# Mutating a minibinder against coatomer subunit zeta

The target is coatomer subunit zeta from Poaceae.

Target sequence: METCPSVKNILLLDSEGKRVAVKYYSDDWPTLSAKLAFEKSVFTKTQKANAGTEVEIVMFDGQIVVYKFIQDLHFFVTGGEEENELILASVLQGFSDAVERLLKNMVDKRTALENLDMILLCLDEIVDGGIVLETEGREIAEKVSGHGLEGASSAEQTLVNALTQAREHFAKSLLM

Starting binder sequence: MSRKEKILKRIVELVEELQSIPKDSPDNAFILRQIRALYERAGLSEKGRKAAEEFLEEQEEWLKENQ

Here is the predicted structure of the unmutated complex.
């Protein structure tokens, strides 16, 4: 049975510790409240470090967190204490390198928010289900900038159905 | 899985997440911003685009009126 995701989450937070883009791959944080608490803890524990652009490592609560800062953006990759921290560091480096390329070296919160679609797709090209797919920043950036949005009419119908259901759900709850 | 399929899957996940949180959660705006960013890259047909835009406009208008 394949049960060993190598990445538990990837976080991009601002200089106040607020989410810019996040993705979780582990059941360690089953609720939004648990995720926000972890993000606050990770931000707080890394605030005492030197404000450098080098990759740093912190360990707490059975987790290894590798992180780096670029301008007002804080990059984090988390794995379990049993994971190879060099793998986690390569994921972090690939993510930040890809973001630098996609944002044309304007790596700050404003630019990231203006290009949030690229950031979100970047996360999807790096890790899937906790399994590392690609760590080379150039390759990640090329895949995000890529072509081929054709086809997938079945997936589009699934989306339309989900949107319809959500609209009905929210219409029922608007009178609360 | 194709790139379009990945985008659409991510949007569905976010729409489901939006339904699972309280309406007054500060995360509503965060999730809606992510959905819109992905929707604009999805390359949807006219029917799909209309469905997504109607959903997003309703949710964004609710947030504006209830801030």
């Amino acid at each position: 049975m394949e049960t060993c995701p190598s990445v538990k989450n990837i976080l991009l937070l601002d200089s106040e510790g607020k989410r810019v883009a996040v993705k979780y791959y582990s059941d360690d944080w089953p609720t939004l409240s648990a995720k926000l608490a972890f993000e606050k803890s990770v931000f707080t524990k890394t605030q005492k470090a030197n404000a450098g652009t080098e990759v740093e490592i912190v360990m707490f609560d059975g987790q290894i967190v590798v992180y780096k800062f670029i301008q007002d953006l804080h990059f984090f990759v988390t794995g379990g204490e049993e994971e190879n921290e060099l793998i986690l560091a390569s994921v972090l480096q690939g993510f930040s390198d890809a973001v630098e390329r996609l944002l044309k070296n304007m790596v700050d919160k404003r630019t990231a928010l203006e290009n949030l679609d690229m950031i979100l797709l970047c996360l999807d090209e790096i890790v899937d289900g906790g399994i590392v797919l690609e760590t080379e920043g150039r390759e990640i950036a090329e895949k995000v900038s890529g072509h081929g949005l054709e086809g997938a009419s079945s997936a589009e119908q699934t989306l339309v159905n989900a949107l319809t259901q959500a609209r009905e759900h929210f219409a029922k709850s608007l009178l609360m | 899985m194709s790139r379009k399929e990945k985008i659409l899957k991510r949007i569905v996940e976010l729409v489901e997440e939006l339904q699972s949180i309280p309406k007054d959660s500060p995360d509503n705006a965060f999730i809606l911003r992510q959905i819109r960013a992905l929707y604009e890259r999805a390359g949807l047909s006219e029917k799909g685009r209309k469905a997504a835009e109607e959903f997003l406009e309703e949710q964004e208008e609710w947030l504006k009126e209830n801030q």

Every structure and every effect on binding described here comes from computation rather than experiment.

## L44N

The binder's L44, in the loop between helices 2 and 3, rests against the target's E156 and L159. The bottom line on L44N is far poorer predicted binding. The mutant cannot be placed reliably on the target, probably because a polar amide is a poor substitute for leucine beside L159.

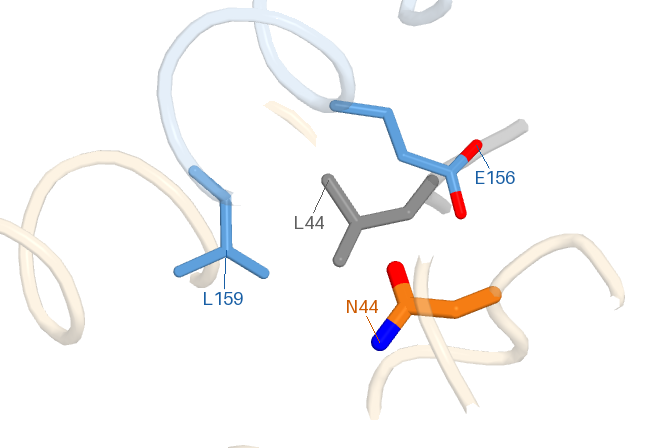
L44N beside the target's E156 and L159, with the old side chain gray, the new one orange and target residues blue. Dashes in these pictures mark polar contacts in a single prediction; the description keeps to bonds found in a majority of the models.

## A37Y

A37, on binder helix 2, touches the target's L116. For A37Y, predicted affinity falls below that of the starting design. The tyrosine finds no steady partner, the binder shifts, and helix 1 loses contacts with the target's V144, A152 and L121. The ring seems hard to accommodate here.

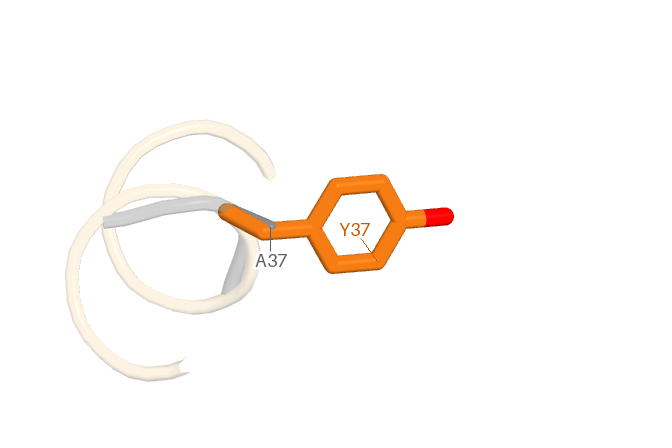
A37Y, with the old binder laid onto the new pose and no target residue near enough to draw.

## R33D

R33, one turn earlier on helix 2, also lies against the target's L116. Relative to the best design so far, R33D weakens the modelled association. No trustworthy pose emerges, but aspartate may be too short, and its charge unwelcome near the target's E114.

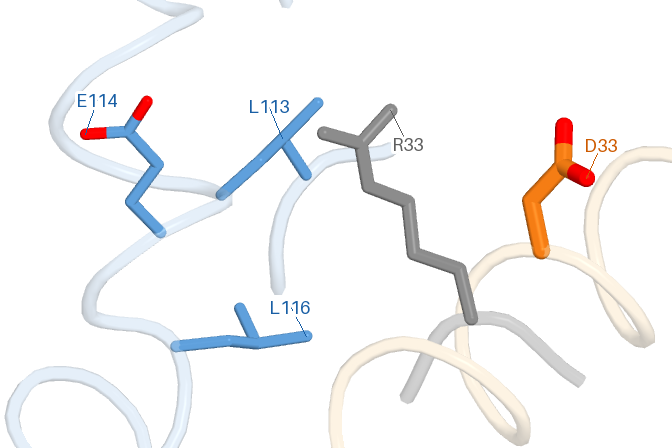
R33D with the target's L113, E114 and L116.

## K23T

The binder's K23, in the loop after helix 1, grazes the target's F170 and L174. With K23T, predicted binding is essentially unaffected. Threonine settles against F170, apparently to little advantage, and the lysine stays.

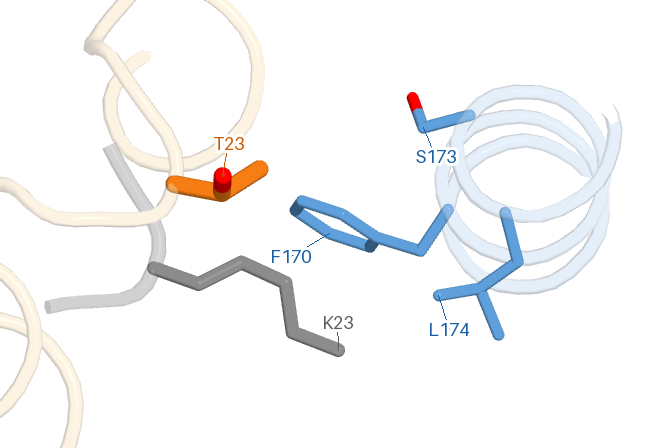
Binder K23T near the target's F170, S173 and L174.

## R33F

An aromatic ring now replaces the arginine that leans on the target's L116. For R33F, computed affinity drops. The binder's placement is uncertain, though the result suggests that hydrophobic bulk cannot stand in for arginine's flexible reach or charge.

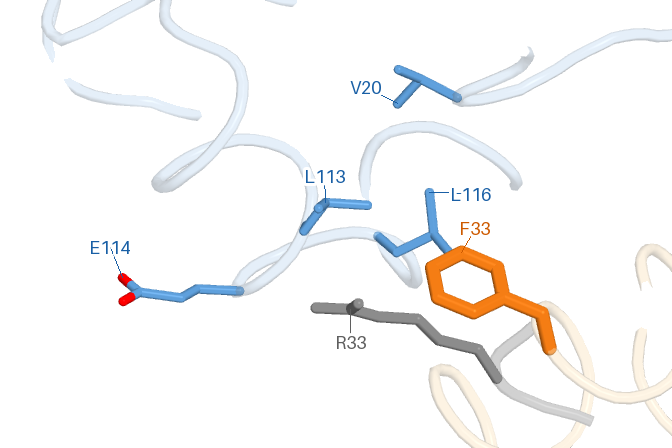
R33F among the target's V20, L113, E114 and L116.

## F30I

F30 on helix 2 covers the target's R19 and V20. Compared with the starting design, F30I loosens the predicted association. There is no dependable pose to inspect; perhaps a branched side chain cannot reproduce the ring's broad, flat contact.

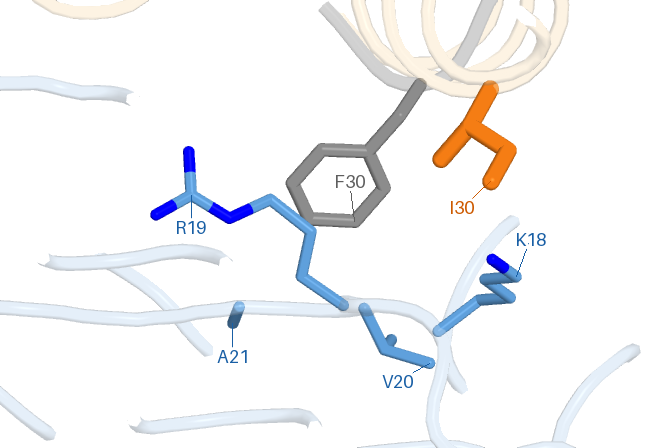
F30I beside the target's K18, R19, V20 and A21.

## A37R

Here the small alanine against the target's L116 becomes long and charged. The upshot is poorer predicted binding. R37 makes no lasting contact, and the binder loses salt bridges to the target's D124 and R19, plus a hydrogen bond to its V144 backbone. Like tyrosine, arginine appears to disturb how the binder sits.

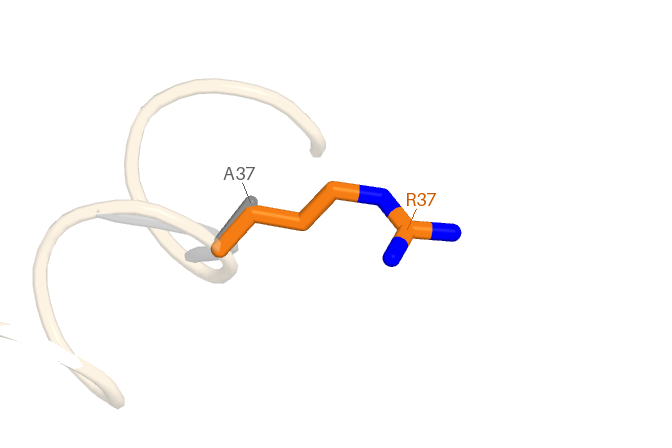
A37R, with the old binder superposed on the new pose and no target residue within drawing range.

## F55M

F55, on helix 3, nestles among the target's L163, A166, R167 and F170. For F55M, expected affinity falls. The complex is not modelled with confidence, but flexible methionine plausibly covers this helical face less well than a ring.

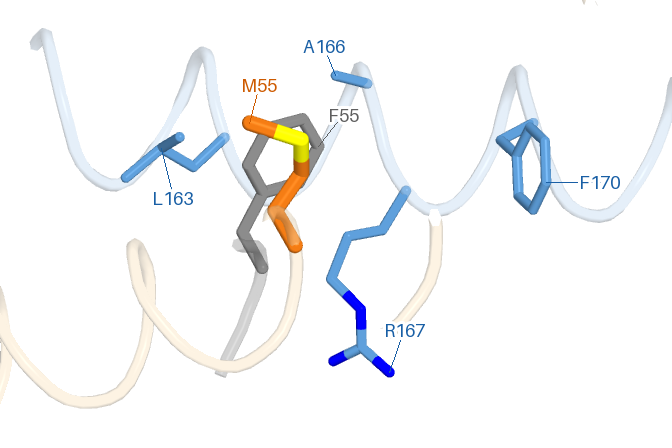
F55M with the target's L163, A166, R167 and F170.

## R3A+R10K+Q34K+L44R

On helix 1, R3 hydrogen-bonds to the target's V144 backbone and touches its L149, while R10 pairs with target D124, close to target K23. The binder's Q34 meets L120, and its L44 meets E156 and L159. Together, the four mutations weaken the predicted association and leave no convincing pose. Losing L44 is a reasonable suspect, but the effects cannot be separated.

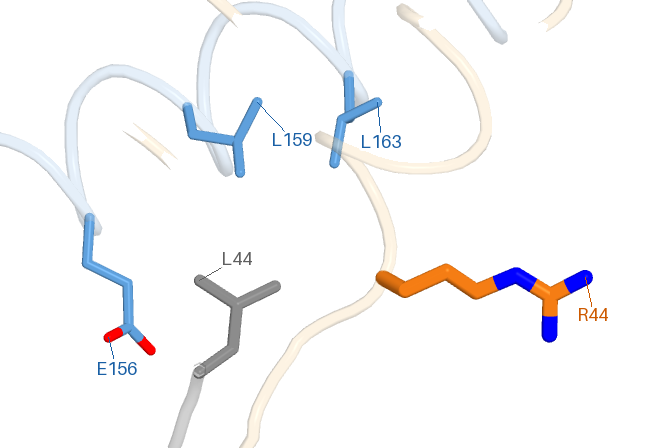
L44R, with the mutant laid onto the earlier design's pose, beside the target's E156, L159 and L163.

## Q59I

Q59 on helix 3 lies against the target's F170. The bottom line on Q59I is poorer computed binding. Isoleucine keeps that contact, while binder E58 and W62 gain packing against R167 and F170, respectively, so the contacts do not explain the decline.

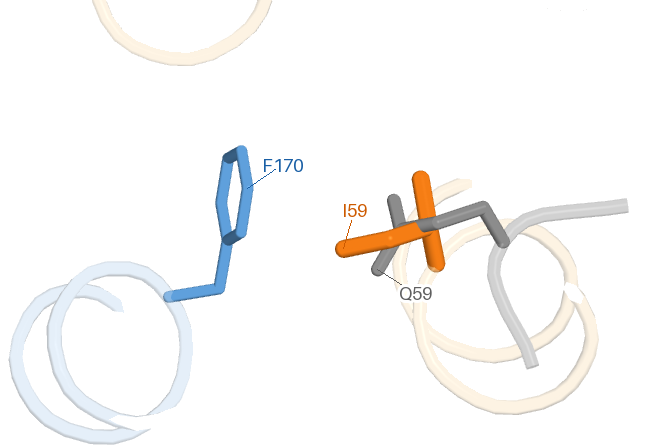
Q59I next to the target's F170.

## K6Q

K6 on helix 1 only brushes the target's E125. For K6Q, predicted affinity declines. Glutamine skims E125 and H147, and contacts with the target's A152, L121 and R19 disappear elsewhere. The positive charge may help orient the binder even without a close pairing.

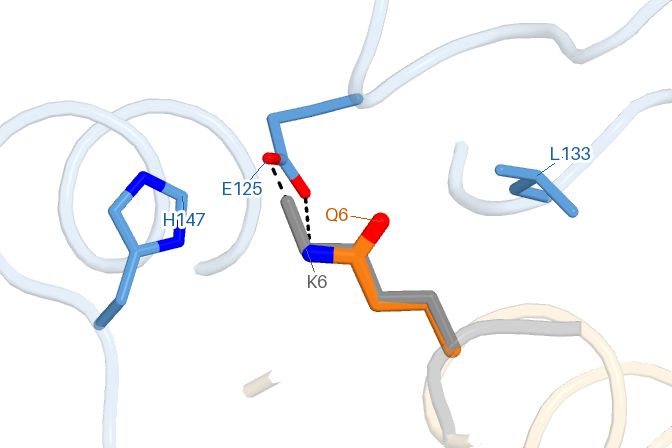
K6Q, with the old binder laid onto the new pose, near the target's E125, L133 and H147.

## R33Q

The arginine beside the target's L116 becomes a neutral, polar glutamine. Relative to the best design so far, still the starting one, R33Q weakens the modelled association. Again the pose is unresolved. With acidic, aromatic and neutral replacements all faring worse, arginine's length or charge probably matters.

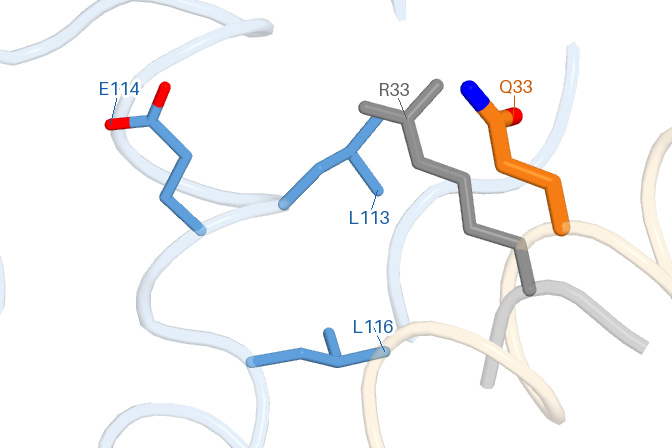
R33Q with the target's L113, E114 and L116.

## Q19D

Q19, at the end of helix 1, contacts the target's A166, H169 and F170. The net result of Q19D is improved predicted binding, and it is carried forward. Aspartate stays against A166 and H169 and adds a hydrogen bond to the histidine, a likely source of the gain. Binder V12 also picks up the target's T158, and V15 picks up A162 and L163, although binder L18 and F55 let go of F170.

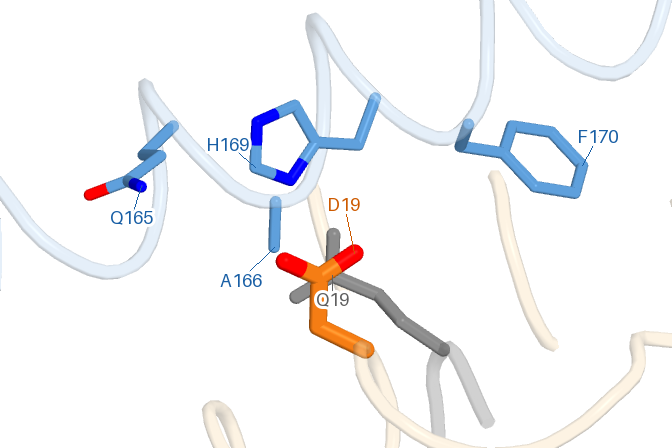
Q19D beside the target's Q165, A166, H169 and F170.

## A37L

In the Q19D design, leucine replaces A37, which began the run against the target's L116. For this mutant, predicted affinity falls sharply. No reliable pose is found; in this sequence context, the extra bulk may crowd helix 2 against the target.

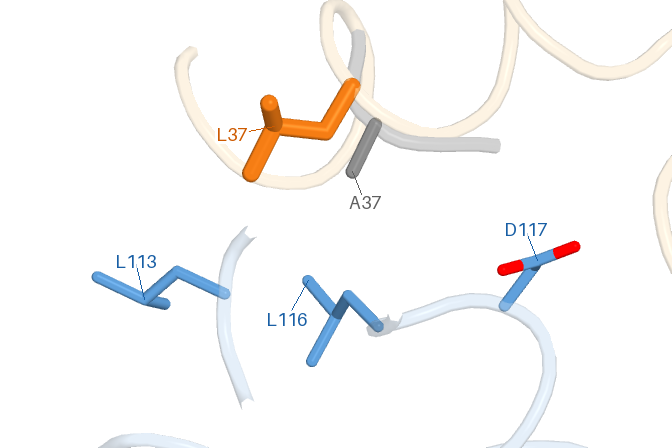
A37L with the target's L113, L116 and D117.

## L38M+L44V+E54D+E58A

L38 on helix 2 touches the target's D117 and L120, and loop residue L44 touches E156 and L159. On helix 3, E54 and E58 both pair with the target's R167, with E58 also against F170. Relative to the Q19D design, the combination weakens the computed association. M38 adds L121 and D54 keeps its salt bridge, but V44 loses L159 and A58 loses R167. Either loss could be responsible.

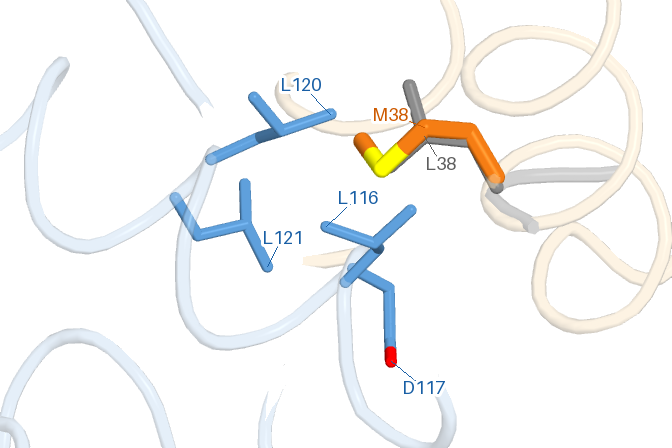
L38M among the target's L116, D117, L120 and L121.

## D27T

D27, early in helix 2, forms a salt bridge with the target's R19 and touches its L32. The bottom line on D27T is much poorer predicted binding. The binder has no well-defined position, plausibly because neutral threonine cannot supply the charge that anchors it to R19.

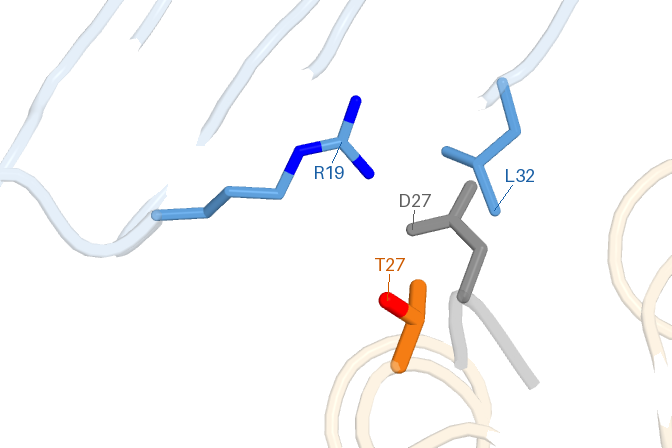
D27T beside the target's R19 and L32.

## R3L

In the best design so far, binder R3 pairs with the target's D117 and hydrogen-bonds to its V144 backbone. For R3L, predicted affinity rises, and the mutation is kept. Leucine lies along the target loop of G146, H147 and G148. Binder R41 takes over the V144 hydrogen bond, A37 meets D117, and E13 gains a salt bridge to the target's K23. These gains seem to outweigh the lost arginine pairing and a few lost packing contacts.

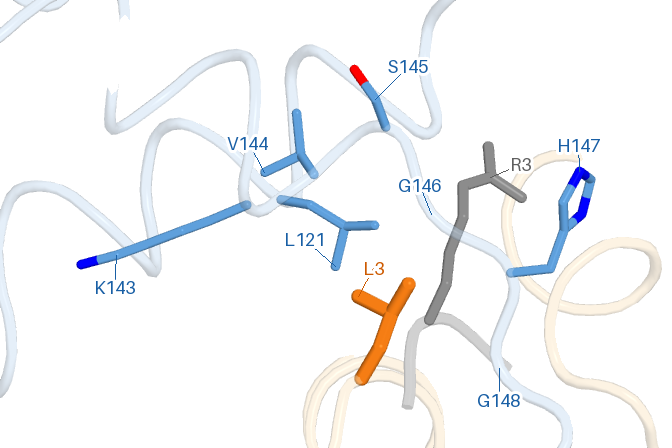
R3L with the target's L121 and the stretch from K143 to G148.

## D27E+A37L+Q59R+W62F

On helix 2, D27 engages the target's R19 and L32, and A37 touches D117. On helix 3, Q59 meets the target's F170, and W62 spans F170 and L174. Relative to the best design so far, these mutations strengthen the predicted association, and all four are kept.

Each new side chain retains those partners, with E27 now packing against R19 as well as pairing with it. Binder F30 gains the target's L113, among other small rearrangements. No single mutation can take the credit. A37L was very costly on its own, so its tolerance here presumably depends on R3L or the accompanying mutations.

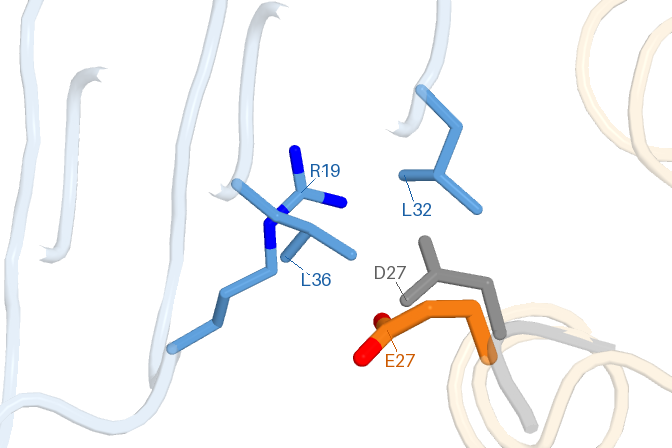
D27E near the target's R19, L32 and L36.

## R3L+Q19D+D27E+A37L+Q59R+W62F

The best design overall carries these six mutations. It has a confidently modelled interface and is predicted to bind far better than the starting design.

Final sequence: MSLKEKILKRIVELVEELDSIPKDSPENAFILRQIRLLYERAGLSEKGRKAAEEFLEEREEFLKENQ

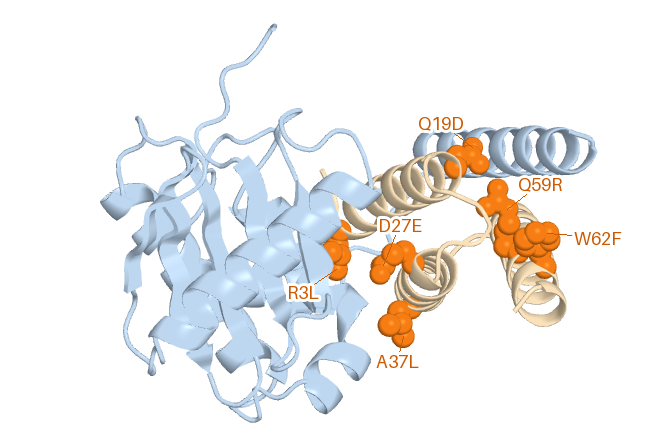
The final complex, with the target pale blue, the binder pale orange and side chains that differ from the start as orange spheres.

The predictions favor a binder that combines hydrophobic packing with complementary charges. They prefer aromatic rings at binder position 30, against the target's R19 and V20, and at 55, against L163 and R167. Position 44 does best as a leucine that reaches the target's L159. Position 27 calls for an acid, aspartate or glutamate, facing R19, and position 33 for arginine, which ends up hydrogen-bonded to the target's L113 backbone. Binder K6, R10 and R41 pair with the target's E125, D124 and D117, and binder E54 and E58 with R167, though of these only K6 is tested alone.

Two single mutations improve predicted binding: leucine at 3, along the target loop around G146, and aspartate at 19, beside A166, although its hydrogen bond to H169 does not persist in the final model.

The models argue against putting a polar residue at 44, neutralizing 6 or 27, replacing R33, removing the rings at 30 and 55, or using isoleucine at 59. Position 37 needs particular care: alanine beats every larger residue introduced alone, and leucine is tolerated only alongside other changes.